User: The target is a thioredoxin-dependent peroxiredoxin from Betaproteobacteria: MQIDDFVAAATSGKTVKLSELRGKRVLVYFYPKDDTPGCTVEGMDFSRLYAEFQALNCEIFGVSRDSLSSHEKFKCKLEMPFELLSDPDEVLCKQFDVMKLKNSYGKEVMGVERSTFLFDEAGQLLQAWRGVKSAEHAQSVLDYLKSL

The starting binder is an antibody Fv: VH: EVQLQESGPSLVKPSQTLSLTCSVTGDSVTSNAWSWIRKFPGNKLEYMGYIDYDGSTYYHPSLKSRISITRDTSKNQYYLQLNSVTTEDTATYYCASQWDGVWGAGTTVTVSS VL: DIVLTQSPATLSVTPGDSVSLSCRASQSIFFLLHWYQQKSHESPRLLIKYAELRASGIPSRFSGSGSGTDFTLSINSVETEDFGMYFCQQLLKLPSTFGGGTKLEIK

Backbone model:
Amino acid sequence: MQIDDFVAAATSGKTVKLSELRGKRVLVYFYPKDDTPGCTVEGMDFSRLYAEFQALNCEIFGVSRDSLSSHEKFKCKLEMPFELLSDPDEVLCKQFDVMKLKNSYGKEVMGVERSTFLFDEAGQLLQAWRGVKSAEHAQSVLDYLKSL
Amino acid sequence: EVQLQESGPSLVKPSQTLSLTCSVTGDSVTSNAWSWIRKFPGNKLEYMGYIDYDGSTYYHPSLKSRISITRDTSKNQYYLQLNSVTTEDTATYYCASQWDGVWGAGTTVTVSS
Amino acid sequence: DIVLTQSPATLSVTPGDSVSLSCRASQSIFFLLHWYQQKSHESPRLLIKYAELRASGIPSRFSGSGSGTDFTLSINSVETEDFGMYFCQQLLKLPSTFGGGTKLEIK
């Protein structure tokens, strides 16, 4: 999989474009839905570790299919120090291949598989984590960064 | 600011259906997840269920055969329906946001002949 | 179901005292716990969200701490308006569950 660039609407009135972030490591984590327990745990864990990611020259963005309005509430509620990207049309989800068919109450629906992607300072994909559990994931990503 | 207000009967006879309304102001009923919670005499709280942003629902397993939670987006309201009530359903019923800790003041419902 | 055990059941104090209220979960809920205050005939009032984040408009004398299974609500220098019921709620698993409450009353 090759990701050359992406652009997305973000919280705080921002637009995020990967090609404008050269010189920084960029971490993008995909989660299913704002406000849910797993997504709250993951978001809070990344938030608590954010200063350590910054010390390793790494910016963090969370991505879900929720609206910007939902993202602003979620970010504010958890006091997240990083921006959330809104992907209601699944453009990023399809580009990163994080949509997975799952069985929800007798129906087959497409949903977001919890995944994280790390880009180096040149914008090249350095590492990917797919199908992760929300707990302890942020620390394992930080440990990876520390090992580089 | 989000505010929630319950309304409905204060007295229901055994075997009847309890129907309650929650009026939501300061948010759209489709922009959040909304729950029903009840407090029994003796102050025990029981989570009953919720309706999600997309209208899907969760119900407490002990209530699943007799509970229904629905919404009306044009009125910005959501509803509790509890069928076949008994005196053990006597409680104060609250509407609440599922995740945000916003509650209504509650409405007391007595089930009695 | 995840059981939340609150202690003490009743806490009698004089205004100005500092107190700690305990909520213990039967399994780890990480930090997914809310603290509420409820006075007679009023809506439950959210004090602390997600174990440690003070809700909007809540005085700084209220604070929350803990994670996993053991959680504490602290009130520094109790004021007369603080007397009432306090309870916790876990948000990890459905059905959501609540503690039995701690009544804070004037000595």

Where do they meet?

Advisor: The light chain covers a largely nonpolar target patch of P37, T40, V41, M44 and L78. The heavy chain also touches P37 and reaches the charged K33, D35, K73 and K77. Numbering is sequential along each chain, and binder residues are marked heavy or light. All structures and effects here are a model's predictions, unverified by measurement.

User: Take heavy D to L at position 27, S to D at 31 and D to E at 52, plus light F to I at 31. Is this mutant a stronger or weaker binder than the start?

Advisor: Much weaker, by prediction, so the start remains the reference. Heavy D27 loses the charge that pairs with target K73, and light F31 loses the ring lying against target T40, V41, M44 and R48. No reliable pose emerges, and no single mutation can be blamed.

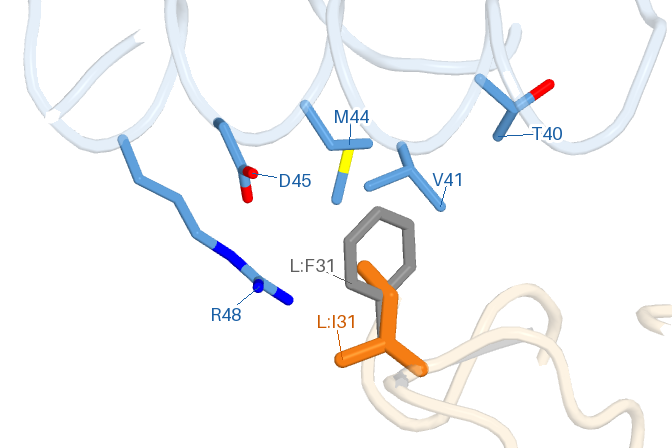
Light F to I at position 31 is overlaid on the reference pose, old side chain gray and new orange, with target T40, V41, M44 and R48 blue. Only one of the repeated predictions is pictured each time, with dashes for its possible hydrogen bonds; the text counts only contacts that most of the models share.

User: With heavy D to R at position 52 and Y to F at 53, plus light L to V at 53 and L to K at 91, would binding suffer?

Advisor: Yes, predicted binding suffers badly, and the mutant cannot be placed with confidence. Heavy F53 lacks the hydroxyl for hydrogen bonding to target D35, and heavy R52 may repel target K33, though neither effect is isolated.

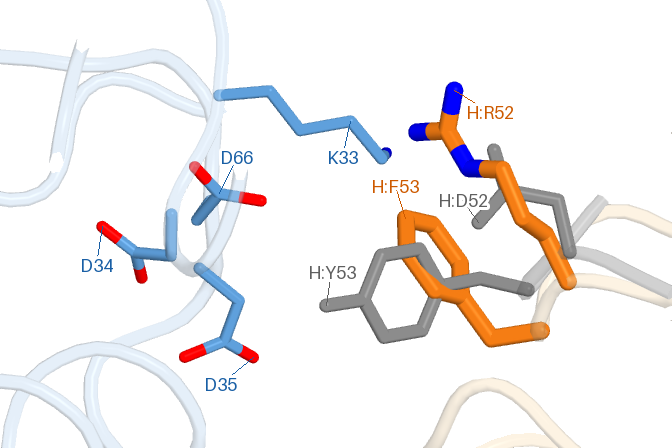
Heavy Y to F at position 53 and D to R at 52 are overlaid on the reference pose near target K33 and D35.

User: Label this as gain, loss or neutral: heavy D to Y at position 27 and D to G at 52, plus light F to V at 30 and F to M at 31.

Advisor: A large predicted loss, with no dependable pose. Two light-chain rings around target V41 disappear along with the salt bridge to target K73, and any of these losses could matter.

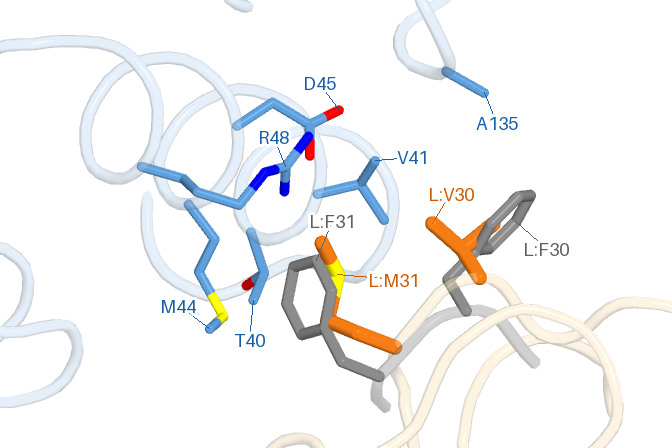
Light F to M at position 31 and F to V at 30 appear with target V41, M44 and A135.

User: Imagine light F to Q at position 31, Y to F at 50, E to T at 52 and S to Q at 96. How would affinity compare?

Advisor: Predicted affinity is higher, and this becomes the reference. Light F50 keeps the tyrosine's contacts with target T40, K77 and L78 and adds M44, plausibly suiting that greasy surface. Light Q31 retains only target M44, light T52 gives up a salt bridge to target R48, and light 96 makes no lasting contact either way. Light L53 trades target M44 for E79. These contacts do not single out the helpful mutation.

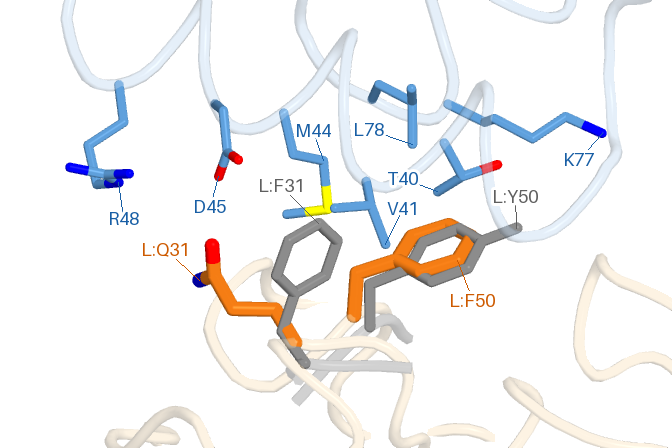
Light Y to F at position 50 and F to Q at 31 appear with target T40, M44, K77 and L78.

User: Would heavy V to I at position 29 and A to G at 33, plus light F to E at 30 and F to Y at 50, raise or lower binding?

Advisor: Lower it sharply, the model predicts, leaving no trustworthy pose. Neither heavy position has a steady target contact in the reference, and light Y50 is tolerated in the start. Light E30 is a suspect, putting charge where a ring meets nonpolar target V41 and A135.

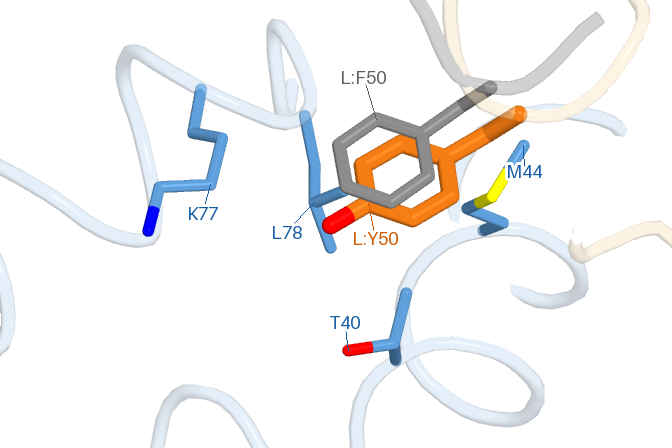
Light F to Y at position 50 appears with target T40, M44, K77 and L78.

User: Does light F to Y at position 30 do anything to binding at all?

Advisor: Yes, it strengthens predicted binding and is carried forward. The ring still rests on target V41 and A135, while light Q31 gains a hydrogen bond to target D45 and light L53 regains target M44. The hydroxyl has no evident partner, so the benefit may be indirect.

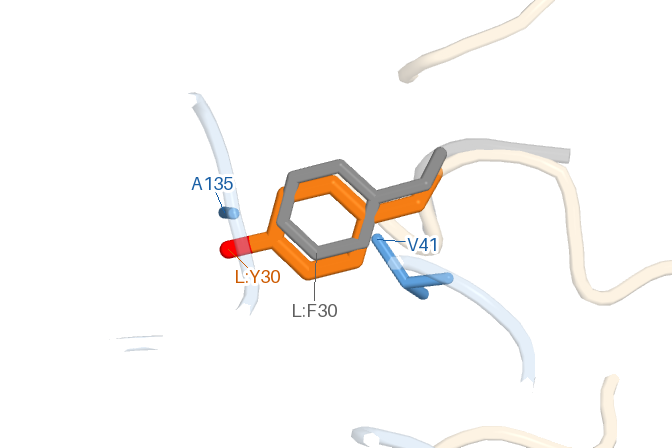
Light F to Y at position 30 appears with target V41 and A135.

User: Is binding stronger or weaker with heavy Y to K at position 53, W to R at 99 and D to E at 100, plus light Y to L at 30?

Advisor: Far weaker in the model, which finds no convincing pose. In the reference, heavy W99 lies across target D35, T36 and P37 and hydrogen bonds to the D35 backbone, while heavy D100 pairs with target K77. Arginine probably replaces that broad ring poorly, but the other mutations may contribute.

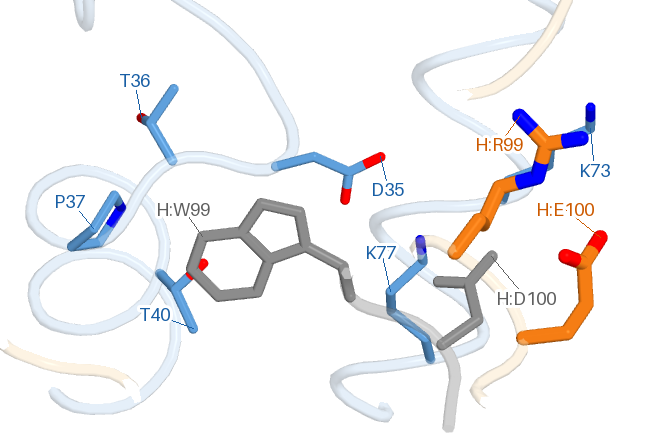
Heavy W to R at position 99 and D to E at 100 are overlaid on the reference pose near target D35, P37 and K77.

User: With only heavy D to G at position 27, would binding suffer?

Advisor: Yes, it is expected to. Glycine cannot keep the salt bridge to target K73, suggesting that this charge pair is useful. Light L53 also loses contact with target E79.

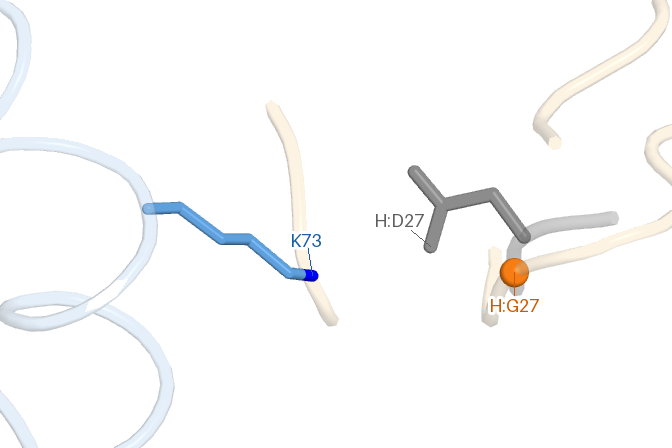
Heavy D to G at position 27 appears with target K73.

User: Is light F to I at position 50 a gain, a loss or neutral?

Advisor: A large computed loss, without a reliable pose. The flat ring covers target T40, M44 and L78, and isoleucine, branched near the backbone, probably fits there poorly despite being nonpolar.

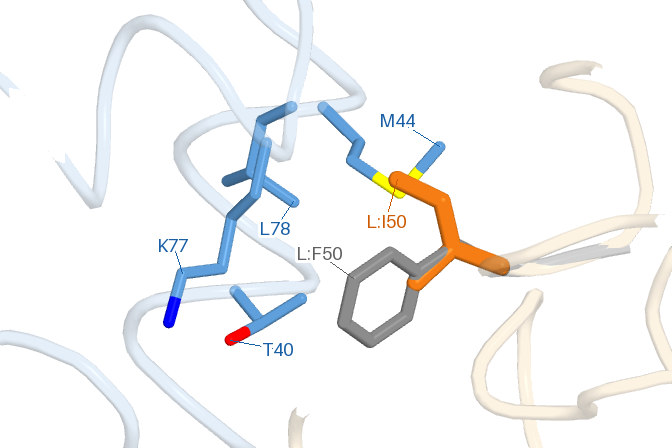
Light F to I at position 50 is overlaid on the reference pose near target T40, M44 and L78.

User: Suppose the only mutation is light Y to L at position 30. How does affinity compare?

Advisor: Modelled affinity is far below the reference. Leucine touches target V41 but misses A135, and heavy Y53 loses its hydrogen bond to target D35. Spanning both nonpolar residues seems to take a ring.

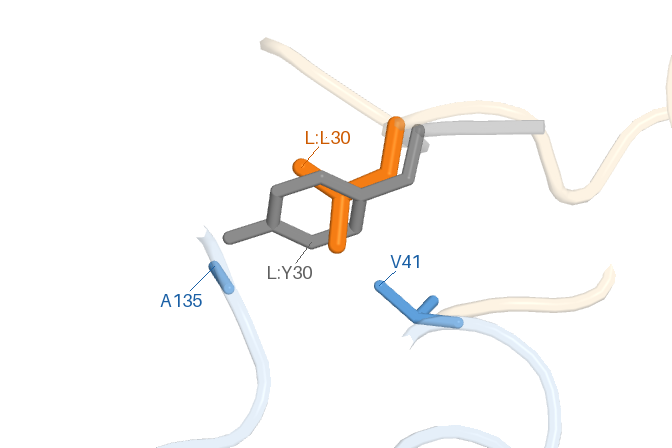
Light Y to L at position 30 appears with target V41 and A135.

User: Would light L to W at position 53 be expected to raise or lower binding?

Advisor: Lower it greatly, by prediction. Tryptophan keeps target L78 and E79 but loses M44. Light K49 loses its hydrogen bond to the target K77 backbone, although the heavy S31 backbone gains one to target K73. The bulk may shift the interface.

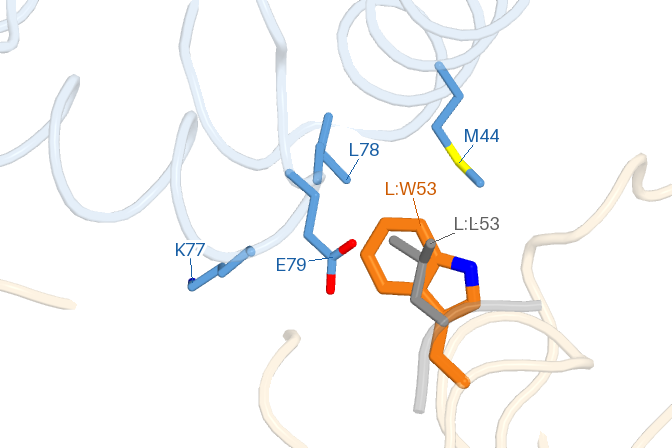
Light L to W at position 53 appears with target M44, K77, L78 and E79.

User: Does heavy Y to R at position 53 affect binding at all?

Advisor: Yes, it greatly strengthens predicted binding, and this mutant becomes the reference. Where tyrosine hydrogen bonds to target D35, arginine forms a salt bridge and adds hydrogen bonds to the D34 and D35 backbone. It also lies against target K33. Its fit to this acidic loop apparently outweighs that nearby positive charge and light L53 losing target M44.

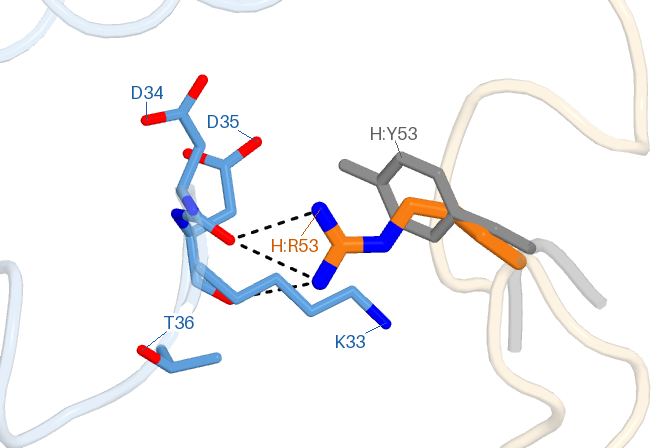
Heavy Y to R at position 53 appears with target K33, D34 and D35.

User: Does light F to L at position 50 make a stronger or weaker binder?

Advisor: Weaker, as modelled. Leucine holds target T40, M44 and L78 but loses K77, again suggesting that the ring's reach matters.

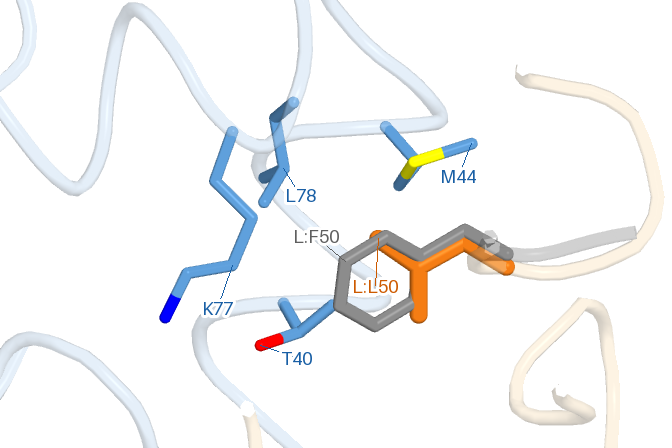
Light F to L at position 50 appears with target T40, M44, K77 and L78.

User: Would binding suffer from light L to Q at position 53?

Advisor: Yes, predicted binding drops. Leucine sits against target L78 and E79, whereas glutamine only grazes the area, and light K49 and F50 stop packing against target K77. A polar amide probably suits this spot less well.

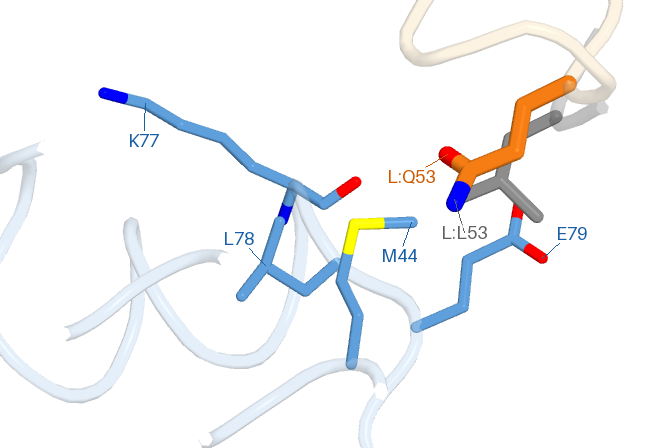
Light L to Q at position 53 appears with target K77, L78 and E79.

User: Gain, loss or neutral: heavy R to D at position 53 and W to K at 99, plus light K to D at 49 and F to I at 50?

Advisor: A large predicted loss, with no credible pose. Heavy D53 would face the like-charged target D35, heavy K99 lacks the ring covering target P37, and light D49 replaces a hydrogen bond donor to the target K77 backbone. Light I50 fares badly alone in an earlier reference, but each mutation's share here is unknown.

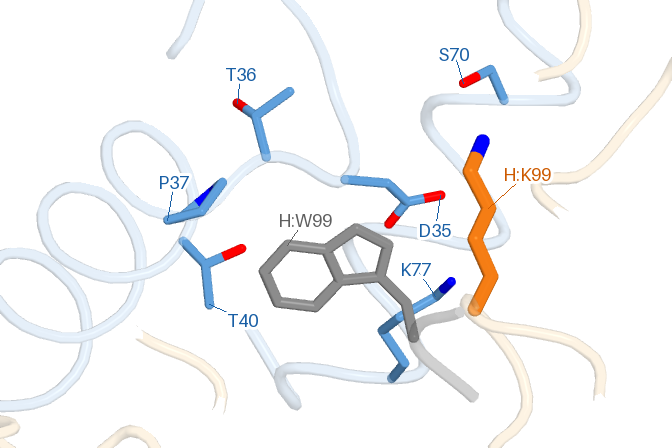
Heavy W to K at position 99 is overlaid on the reference pose near target D35, T36 and P37.

User: Which design comes out best?

Advisor: This one, predicted to bind far better than the start: VH: EVQLQESGPSLVKPSQTLSLTCSVTGDSVTSNAWSWIRKFPGNKLEYMGYIDRDGSTYYHPSLKSRISITRDTSKNQYYLQLNSVTTEDTATYYCASQWDGVWGAGTTVTVSS VL: DIVLTQSPATLSVTPGDSVSLSCRASQSIYQLLHWYQQKSHESPRLLIKFATLRASGIPSRFSGSGSGTDFTLSINSVETEDFGMYFCQQLLKLPQTFGGGTKLEIK

It carries heavy R53 and light Y30, Q31, F50, T52 and Q96.

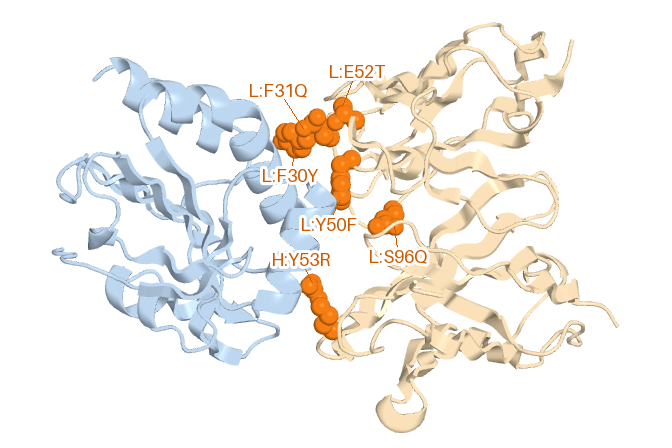
The final complex shows the target pale blue, the binder pale orange and the mutated side chains as orange spheres.

User: What does this target want from a binder?

Advisor: The predictions favor nonpolar packing bordered by matched charges. In the light chain, that means tyrosine at 30 across target V41 and A135, phenylalanine at 50 over target T40, M44, K77 and L78, and leucine at 53 beside target L78. In the heavy chain, it means arginine at 53 for target D34 and D35, and aspartate at 27 for target K73.

Heavy W99 and light L32 cover target P37, heavy D100 and light K49 hold target K77, and heavy D52 pairs with target K33, though none is tested alone. The predictions argue against aliphatic replacements for the rings at light 30 and 50, bulky or polar residues at light 53, and removing the acid at heavy 27.